# Reading an Antibody Interface on a DUF1871 Domain Protein

The target is a DUF1871 domain-containing protein from Bacteroidota, a small, largely helical chain.

Target sequence: MKNIIKGINQILAEWDPLDLGGDISSDEYQSYVPQIMKHIKNEKSLTYCLEQIFINNLETGYDRNNDEHKKKLAAVVEKIIKLQT

The site combines two helical stretches, roughly Ile24 to His39 and Tyr48 to Leu58, with the loops at Pro17 to Leu20 and Glu59 to Arg64. Asp19, Asp27, Glu28 and Glu59 make it acidic in places, while Leu18, Leu20, Ile55 and Leu58 offer greasy patches.

The binder is an antibody Fv, a heavy and a light variable domain, each numbered sequentially from its own first residue.

Starting antibody, heavy then light: VH: QVQLQQSGPGLVKPSQTLSLTCGISGDSVSNKLVIWNWLRQSPSRGLEWLGRTYYKGTWRNDYAVSMKSRITINPDTSRNQFSLQLNSVTPEDTAVYYCARKPRRIRPGIPAGFDVWGRGTLVTVSS VL: QSVLTQPPSASGTPGQRVTISCSGSSSFNEFLQVNWYQQVPGKPPKLLIYYNDERPSGVSDRFSGSKSGTSASLAISGLQSEDEADYYCEAYDASLGARVFGGGTKLTVL

Predicted starting complex, target first:
């Protein structure tokens, strides 16, 4: 459980959806980890959760109709799911 | 303290372009943690969000679907401001126009609503 | 017409508690964030509540927000004459790809 939490934070920091830069991004997204943890057992639920965080909270410009945006998000979802194996 | 100063003409003829500028003091238009917005308010339609500009690796814009064909929002980093252009105006575009800052909710406690507004510019579209 | 519905008016007497509702075309969920604004005539809106129930620095704790599965509410306790204003809710609308505002509620302090 603790390793999964650290893993999610690391994945978000490396992804850096706001392009903040490595030193800044290491902890800037950690407040979302508890919300993400609620959805890690269901891929569709996790995908929706991350989409909503990007649209409503971070306001990254994520567009659900953009295939490149969805592809990048799907890669992050896959990394998070793999932390459980 | 962040303040927004609006400027631009208050009277525009139909079919012409409405142009407004929002100057920023106490913050940077290129602040990665903030989104810069234009809104308007009229008695018939109330408060309407028109669009936004923000920096994320490159400059980006999102516009209300109803406005996409007519609207342009441009940042100006050298003057620390951002502008609104609305083409082909009609009397239905008569409104008080506002620029507003909206911080991104990176973490709890960030006031991620429209937390700073310009004073408003009444733009009348009339012949 | 607004996708967020508010009553057009509300009233109360000094010292009372008043609530103003805001409902969308669909049920609210854990991801929807509702903001509230106060607007005194002749001035721009002022952020009153953000992220459903949080207050910016300098906003009185007489103002509180809440959200349920069907609507959001702004509550004003200890009503004062300076609370007489228009109040707007605001949220993201996924179908429009835009932030939208309620039609506003004119609060009268009797």
């Amino acid at each position: 459980m603790k390793n999964i939490i650290k893993g999610i934070n690391q994945i978000l920091a490396e992804w850096d959806p706001l392009d903040l830069g490595g030193d800044i991004s290491s902890d800037e997204y950690q407040s979302y980890v508890p919300q993400i943890m609620k959805h890690i057992k269901n891929e569709k639920s996790l995908t929706y959760c991350l989409e909503q965080i990007f649209i409503n909270n971070l306001e990254t410009g994520y567009d659900r109709n953009n295939d490149e945006h969805k592809k990048k998000l799907a890669a992050v979802v896959e990394k998070i799911i793999k932390l459980q194996t | 303290q962040v303040q927004l100063q609006q400027s631009g003409p208050g009277l525009v003829k139909p079919s012409q372009t409405l142009s407004l500028t929002c100057g920023i003091s106490g913050d940077s238009v290129s602040n990665k943690l903030v989104i810069w917005n234009w809104l308007r308010q009229s008695p018939s339609r109330g408060l309407e969000w028109l669009g936004r500009t923000y920096y994320k690796g490159t400059w980006r814009n999102d516009y209300a679907v109803s406005m996409k064909s007519r609207i342009t929002i441009n940042p100006d980093t050298s003057r620390n401001q951002f502008s609104l252009q609305l083409n082909s105006v009609t009397p239905e575009d008569t409104a008080v126009y506002y620029c507003a800052r909206k911080p991104r909710r990176i973490r709890p406690g960030i006031p991620a609503g429209f937390d700073v507004w310009g004073r408003g510019t009444l733009v009348t579209v009339s012949s | 017409q607004s996708v967020l519905t508010q009553p057009p008016s509300a009233s109360g007497t000094p010292g009372q508690r008043v609530t103003i509702s805001c409902s969308g075309s669909s049920s609210f969920n854990e991801f929807l964030q509702v903001n509230w604004y106060q607007q005194v005539p002749g001035k721009p809106p002022k952020l009153l509540i953000y992220y459903n129930d949080e207050r910016p620095s300098g906003v009185s704790d007489r103002f509180s927000g809440s959200k349920s599965g069907t609507s959001a509410s702004l509550a004003i306790s200890g009503l004062q004459s300076e609370d007489e204003a228009d109040y707007y809710c605001e949220a993201y609308d996924a179908s429009l790809g835009a932030r939208v505002f309620g039609g506003g509620t004119k609060l009268t302090v009797l």

All structures here are modelled, and every stated effect on binding is calculated, not measured at the bench. Whether any of these antibodies really binds is unknown. Each design is compared with the parent sequence, the best design so far, and replaces it only if predicted to be better.

## Heavy R105S and heavy I106E

What happens when two neighbours in CDR-H3 change together, Arg105 to serine and Ile106 to glutamate?

Prediction: computed binding goes down sharply, and the parent sequence stays. In the parent, the backbone of heavy Arg105 hydrogen-bonds to target Tyr32 and Asn57, and the residue also packs against Asn57. The backbone of heavy Ile106 hydrogen-bonds to target Ser31. The mutant has no reliably modelled placement, so its contacts can't be compared. One plausible factor is charge: Glu106 brings a negative group close to target Glu28.

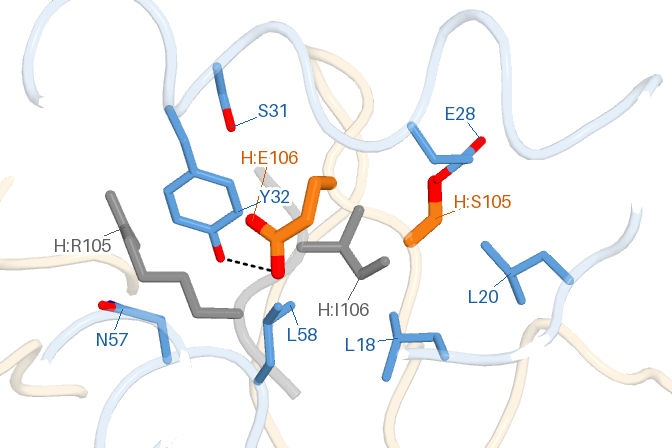
Close-up of heavy I106E and R105S, with the old side chains gray, the new ones orange and the target's Leu18, Leu20, Glu28, Ser31, Tyr32, Asn57 and Leu58 blue. The close-ups each come from a single predicted structure, whose polar contacts are dashed; the description keeps to bonds found in a majority of the models.

## Light Q33H and light A94L

In the light chain, Gln33 of CDR-L1 becomes histidine and Ala94 of CDR-L3 becomes leucine. Does the pair help?

Prediction: this is a better predicted binder, and both mutations carry forward. Light His33 keeps the hydrogen bond to target Asn57 that Gln33 makes. Light Ala94 has no lasting contact, whereas Leu94 packs against target Arg64, probably because the larger side chain has more surface to offer. Light Tyr92 also gains packing on Asn56, while light Tyr51 loses its hydrogen bond to Asn57. The two mutations are not separated, so neither can claim the gain.

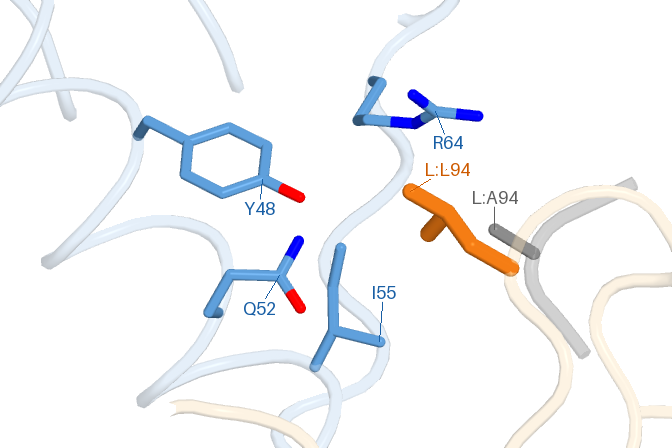
Close-up of light A94L, with target residues Tyr48, Gln52, Ile55 and Arg64 drawn.

## Heavy Y54L and heavy R104S

Tyr54 in CDR-H2 becomes leucine, and Arg104 in CDR-H3 becomes serine. How does the design compare with its parent?

Prediction: it underperforms the parent in silico, so neither mutation is kept. Heavy residue 54 only grazes target Glu59, Thr60 and Gly61, before and after. Heavy Arg104 packs on Leu18 and Leu58 and hydrogen-bonds to the backbone of Leu58 and Glu59; Ser104 keeps only its contacts with Leu58. The short serine side chain likely reaches less of the target. A new salt bridge from heavy Lys32 to Asp19 does not rescue the prediction.

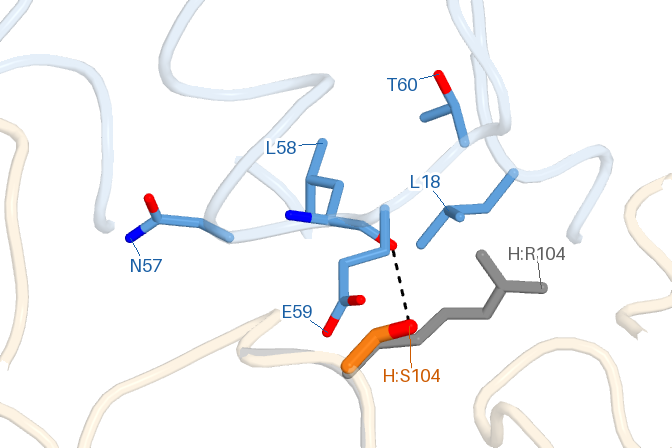
Close-up of heavy R104S, with target residues Leu18, Asn57, Leu58, Glu59 and Thr60 drawn.

## Heavy R52Y and heavy R105S

Can Arg52 in CDR-H2 become tyrosine while Arg105 in CDR-H3 becomes serine?

Prediction: the design is much less likely to bind, by the model, and the parent sequence stands. Heavy Arg52 forms a salt bridge with target Glu59, which an uncharged tyrosine cannot replace; that loss may contribute. Heavy Arg105 again starts with backbone hydrogen bonds to Tyr32 and Asn57. With no dependable pose for the mutant, the contributions of the two mutations stay tangled.

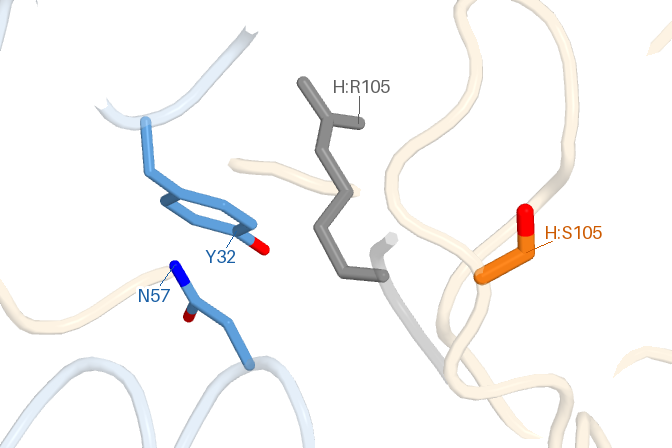
Close-up of heavy R105S, the variant laid onto the earlier design's pose, with target residues Tyr32 and Asn57 drawn.

## Heavy K56S and heavy R105N

Here Lys56 in CDR-H2 becomes serine, and Arg105 in CDR-H3 becomes asparagine. Is that a gain or a loss?

Prediction: computed binding goes down, and the parent is retained. Heavy Lys56 packs on target Thr60 and hydrogen-bonds to its backbone. Ser56 hydrogen-bonds to the backbone of both Pro17 and Thr60 but gives up the packing, as might be expected of a smaller side chain. Heavy Asn105 retains every contact listed for Arg105. Elsewhere, heavy Lys102 stops packing on Glu59, while heavy Lys32 gains a salt bridge with Asp19. These mixed changes do not fully explain the drop.

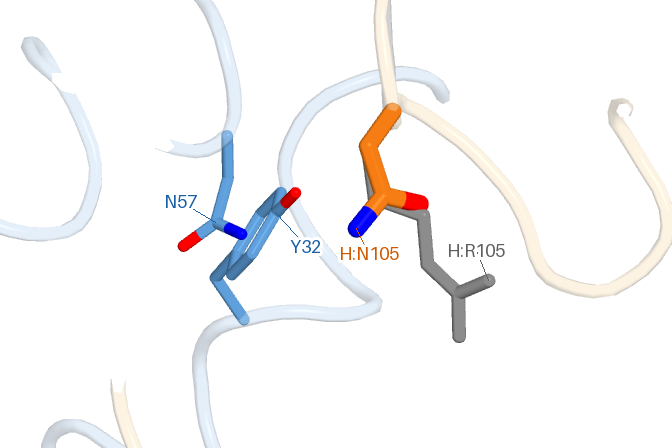
Close-up of heavy R105N, with target residues Tyr32 and Asn57 drawn.

## Light Y51E and light R99N

What follows when light Tyr51 in CDR-L2 becomes glutamate and light Arg99 in CDR-L3 becomes asparagine?

Prediction: the design is a far poorer predicted binder, and the parent sequence holds. Light Tyr51 merely brushes target Asn57, and Glu51 makes no lasting contact. Light Arg99 has more to lose: its side chain hydrogen-bonds to the backbone of Asn56 and forms a salt bridge with Glu59, and Asn99 does neither. Losing a positive charge beside an acidic residue is a likely part of the cost, though the mutations are tested only together.

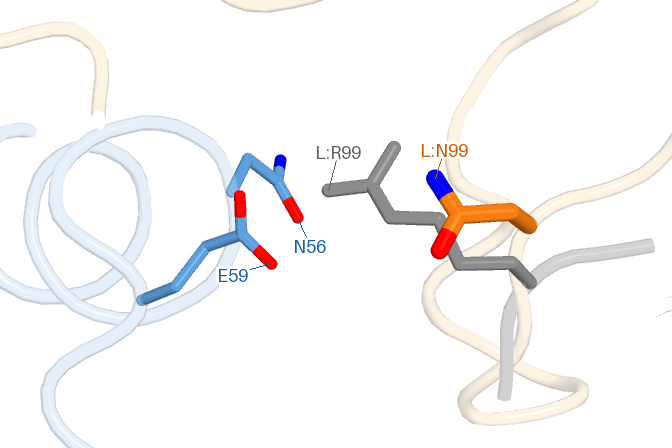
Close-up of light R99N, with target residues Asn56 and Glu59 drawn.

## Heavy K102G and heavy I106S

Two CDR-H3 positions change: Lys102 to glycine and Ile106 to serine. What does the model make of them?

Prediction: computed binding falls steeply, and the parent is unchanged. Heavy Lys102 packs on target Glu59 and forms a salt bridge with it; Gly102, which has no side chain, makes no steady contact. Heavy Ile106 packs on Leu18 and Glu28, with a backbone hydrogen bond to Ser31, while Ser106 hydrogen-bonds to Glu28 instead. The lost charge pairing at Glu59 is a reasonable suspect, but this design alone cannot assign the blame.

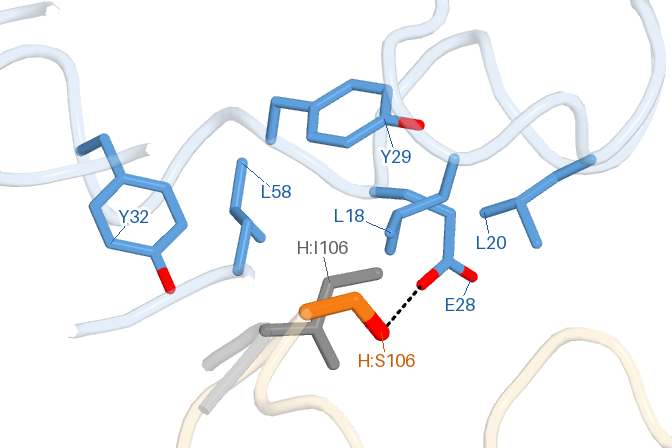
Close-up of heavy I106S, with target residues Leu18, Leu20, Glu28, Tyr29, Tyr32 and Leu58 drawn.

## Heavy K56L and heavy R60Y

In CDR-H2, Lys56 becomes leucine and Arg60 becomes tyrosine. Which way does the prediction move?

Prediction: the design outperforms its parent in silico, and both mutations join the parent sequence. Heavy Lys56 packs on target Thr60 and hydrogen-bonds to its backbone. Leu56 gives up that bond but packs on both Leu18 and Thr60, a setting that plausibly suits a nonpolar side chain. Heavy Arg60 scarcely meets Thr60, and Tyr60 has no steady contact here. Heavy Lys32 also gains a salt bridge with Asp19. The pair shares the credit.

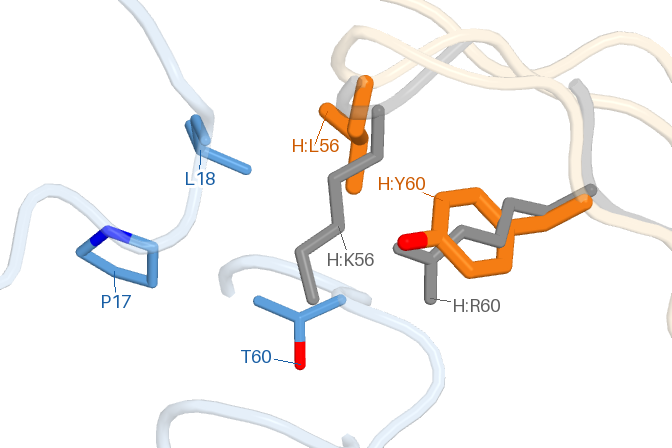
Close-up of heavy K56L and R60Y, with target residues Pro17, Leu18 and Thr60 drawn.

## Heavy R52D and light L94R

Charge changes on both chains: heavy Arg52 in CDR-H2 becomes aspartate, and light Leu94 in CDR-L3 becomes arginine. Can the interface absorb this?

Prediction: by the model, binding is far less likely, and the parent sequence remains. Heavy Arg52 loses its salt bridge with target Glu59, and Asp52 makes no steady contact. Light Leu94 packs on Arg64; Arg94 gains a hydrogen bond to Tyr48 but sits near Arg64. Both mutations place like charges in the same neighbourhood, a likely source of repulsion.

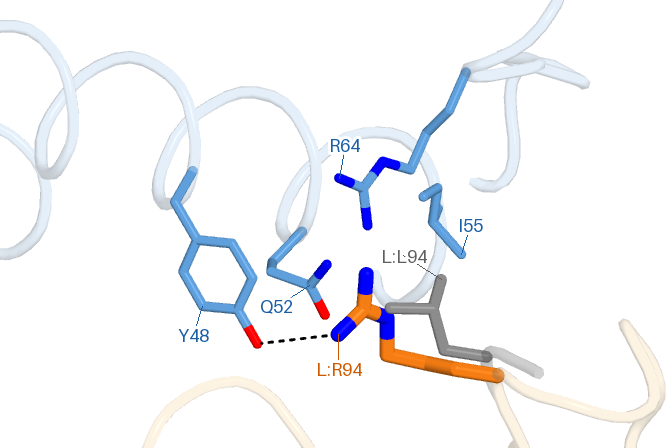
Close-up of light L94R, with target residues Tyr48, Gln52, Ile55 and Arg64 drawn.

## Light N29I and light E30Q

Adjacent CDR-L1 residues change, Asn29 to isoleucine and Glu30 to glutamine. What is the effect?

Prediction: the design is expected to bind more weakly than the parent, which stays in place. Light Asn29 just touches target Tyr48, and Ile29 has no steady contact. Light Glu30 hydrogen-bonds to Gln35 and His39, but Gln30 holds neither. Next door, light Phe31 loses its packing on Gln35, Cys49 and Gln52. Removing the negative charge near His39 may matter, yet the wider loss suggests that the whole loop is less well seated.

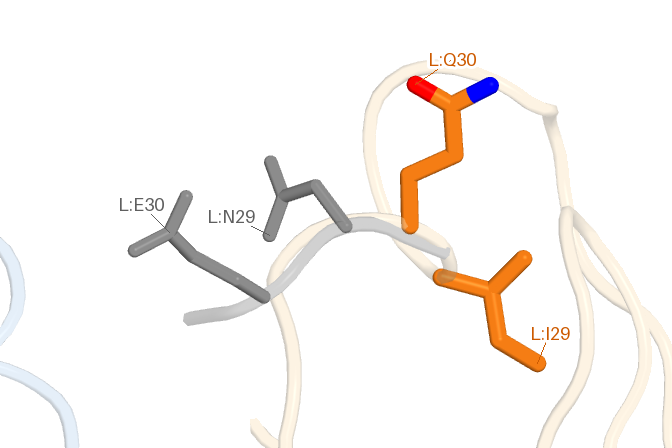
Close-up of light E30Q and N29I, the old binder laid onto the new pose, with no target residue close enough to be drawn.

## Heavy I106V and light F31L

Heavy Ile106 in CDR-H3 becomes valine, and light Phe31 in CDR-L1 becomes leucine. Are these conservative swaps harmless?

Prediction: computed binding goes down, so the parent sequence keeps both original residues. Heavy Val106 retains packing on target Glu28 and the backbone hydrogen bond to Ser31 but loses Leu18. Light Phe31 packs on Gln35, His39, Tyr48, Cys49 and Gln52, with a backbone hydrogen bond to Asn56. Leu31 keeps only Tyr48, Cys49 and Gln52, perhaps because it lacks the broad aromatic ring. The light chain's hydrogen bonds from Glu30 to His39 and from His33 to Asn57 also vanish.

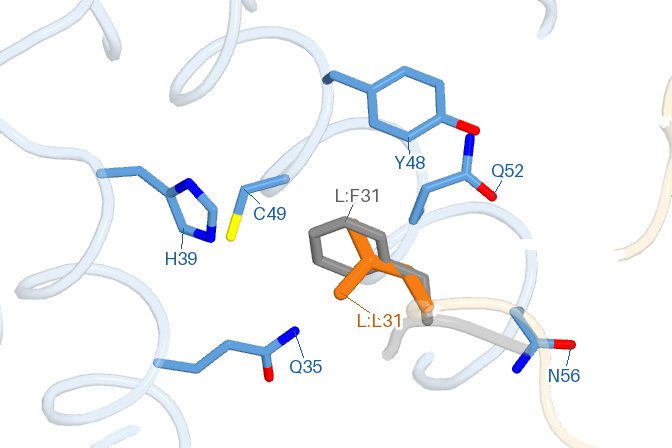
Close-up of light F31L, with target residues Gln35, His39, Tyr48, Cys49, Gln52 and Asn56 drawn.

## Heavy R104G and light Y92F

Heavy Arg104 in CDR-H3 becomes glycine, and light Tyr92 in CDR-L3 becomes phenylalanine. How does binding fare?

Prediction: the design is a far poorer predicted binder, and the parent sequence is kept. Heavy Arg104 packs on target Leu18 and Leu58 and hydrogen-bonds to the backbone of Leu58 and Glu59; glycine has no side chain with which to do either. Light Tyr92 packs on Ile55 and Asn56. The mutant pose is too uncertain to show which contacts survive, so the loss at Arg104 is only a probable contributor.

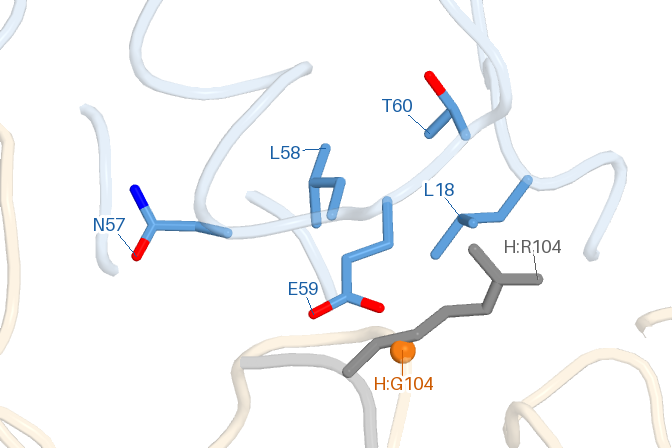
Close-up of heavy R104G, with target residues Leu18, Asn57, Leu58, Glu59 and Thr60 drawn.

## Heavy Y54G and heavy I106S

What if Tyr54 in CDR-H2 becomes glycine while Ile106 in CDR-H3 becomes serine?

Prediction: the design is predicted to bind more tightly, and both mutations enter the parent sequence. Heavy Tyr54 packs on target Thr60, a contact Gly54 gives up. Heavy Ile106 loses its packing on Leu18 and its backbone hydrogen bond to Ser31, but Ser106 hydrogen-bonds to Glu28 and still packs there. A small polar side chain plausibly suits that acidic neighbour. Heavy Lys32 and Leu33 now pack on Leu20, and heavy Tyr60 hydrogen-bonds to the backbone of Glu59. The gain belongs to the pair.

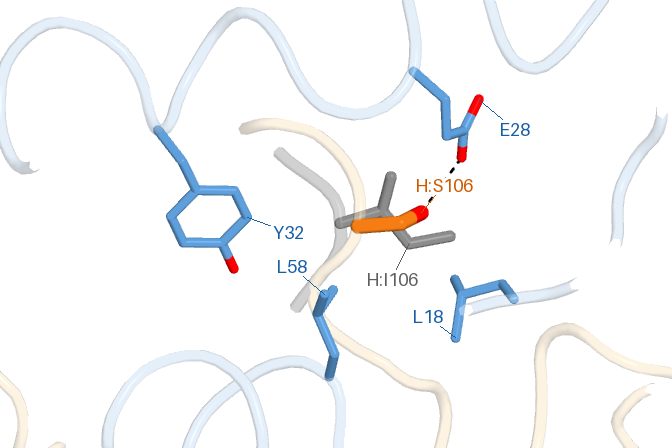
Close-up of heavy I106S, with target residues Leu18, Glu28, Tyr32 and Leu58 drawn.

## Light F31Y and light L94A

On the light chain, Phe31 in CDR-L1 becomes tyrosine and Leu94 in CDR-L3 becomes alanine. Does the balance shift?

Prediction: computed binding is essentially unchanged, and the parent sequence stays. Light Tyr31 keeps its packing on target Gln35, Tyr48, Cys49 and Gln52 and its backbone hydrogen bond to Asn56, and adds a hydrogen bond to His39. Light Glu30 loses its own bond to His39. Light Leu94 packs on Ile55 and Arg64, while Ala94 has no steady contact. Retaining an aromatic ring at position 31 may help explain the small net effect.

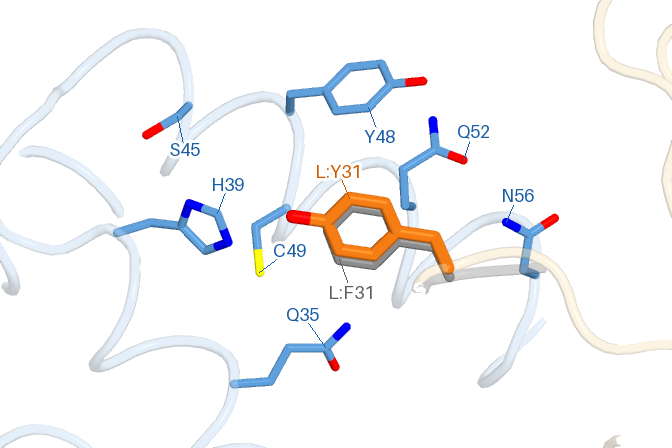
Close-up of light F31Y, with target residues Gln35, His39, Ser45, Tyr48, Cys49, Gln52 and Asn56 drawn.

## Heavy R52L and heavy R107I

Two heavy-chain arginines become nonpolar: Arg52 in CDR-H2 to leucine and Arg107 in CDR-H3 to isoleucine. What does the model say?

Prediction: computed binding drops heavily, and the parent sequence is not replaced. Heavy Arg52 loses its salt bridge with target Glu59. Heavy Arg107 packs on Asp27 and Glu28 and forms salt bridges with both; Ile107 only packs on Glu28. Removing two positive charges from an acidic surface is a likely cause, though the share of each is unknown.

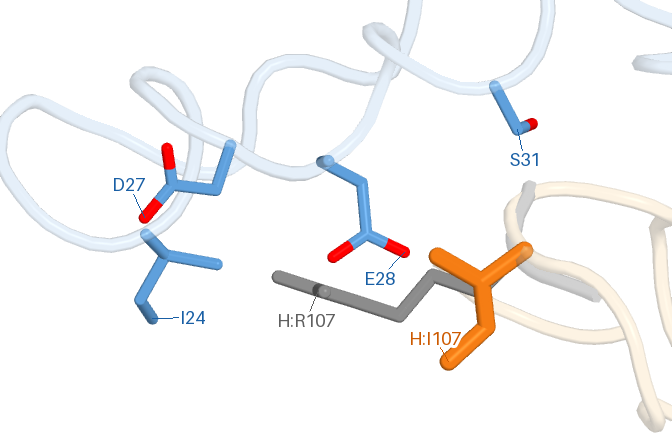
Close-up of heavy R107I, with target residues Ile24, Asp27, Glu28 and Ser31 drawn.

## The best design

The best predicted design carries light Q33H and A94L with heavy K56L, R60Y, Y54G and I106S. By the model, it is a far better binder than the starting antibody.

Best design, heavy then light: VH: QVQLQQSGPGLVKPSQTLSLTCGISGDSVSNKLVIWNWLRQSPSRGLEWLGRTGYLGTWYNDYAVSMKSRITINPDTSRNQFSLQLNSVTPEDTAVYYCARKPRRSRPGIPAGFDVWGRGTLVTVSS VL: QSVLTQPPSASGTPGQRVTISCSGSSSFNEFLHVNWYQQVPGKPPKLLIYYNDERPSGVSDRFSGSKSGTSASLAISGLQSEDEADYYCEAYDLSLGARVFGGGTKLTVL

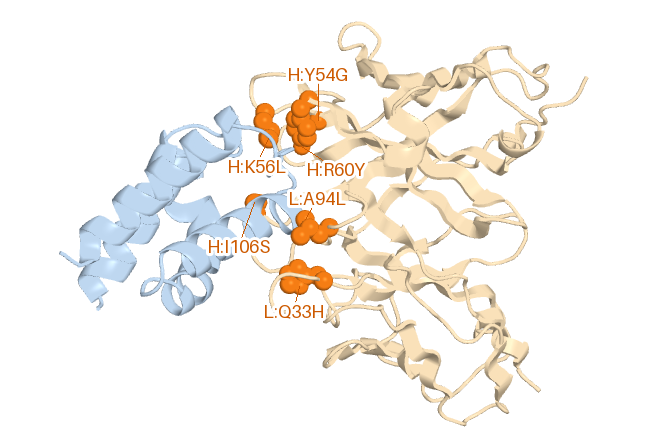
The whole final complex, with the target pale blue, the binder pale orange and the side chains that differ from the start shown as orange spheres.

## What this target wants from a binder

The predictions favor positive charge facing the acidic patches. Heavy Arg52 and Lys102 and light Arg99 meet target Glu59, while heavy Arg107 meets Asp27 and Glu28. Every design that removes one of these charges is predicted to be far weaker. Each also carries a second mutation, so the cost of any single loss remains uncertain. Heavy I106S accompanies both the steep fall with K102G and the later gain with Y54G, which points suspicion at the lost lysine, although the parents differ.

In CDR-H3, the predictions favor keeping arginine at heavy 104, where serine and glycine both appear in weaker designs. They also favor arginine at heavy 105, though asparagine preserves its contacts and the reason is unclear. Heavy 106 seems to accept a small polar serine beside Glu28; glutamate and valine appear only in weaker designs.

In CDR-H2, leucine at heavy 56 suits Leu18 and Thr60, and tyrosine at heavy 60 can reach the Glu59 to Gly61 loop. Heavy 54 appears to tolerate glycine.

On the light chain, position 31 wants an aromatic side chain against the Tyr48 to Gln52 helix, and Glu30 is best kept near Gln35 and His39. Position 33 can hold Asn57 with histidine. At position 94, leucine packs well but may not be essential, and arginine is best avoided near Arg64. Above all, the predictions advise against acidic side chains facing Glu59 or Glu28, and against trimming the long, charged ones that already reach them.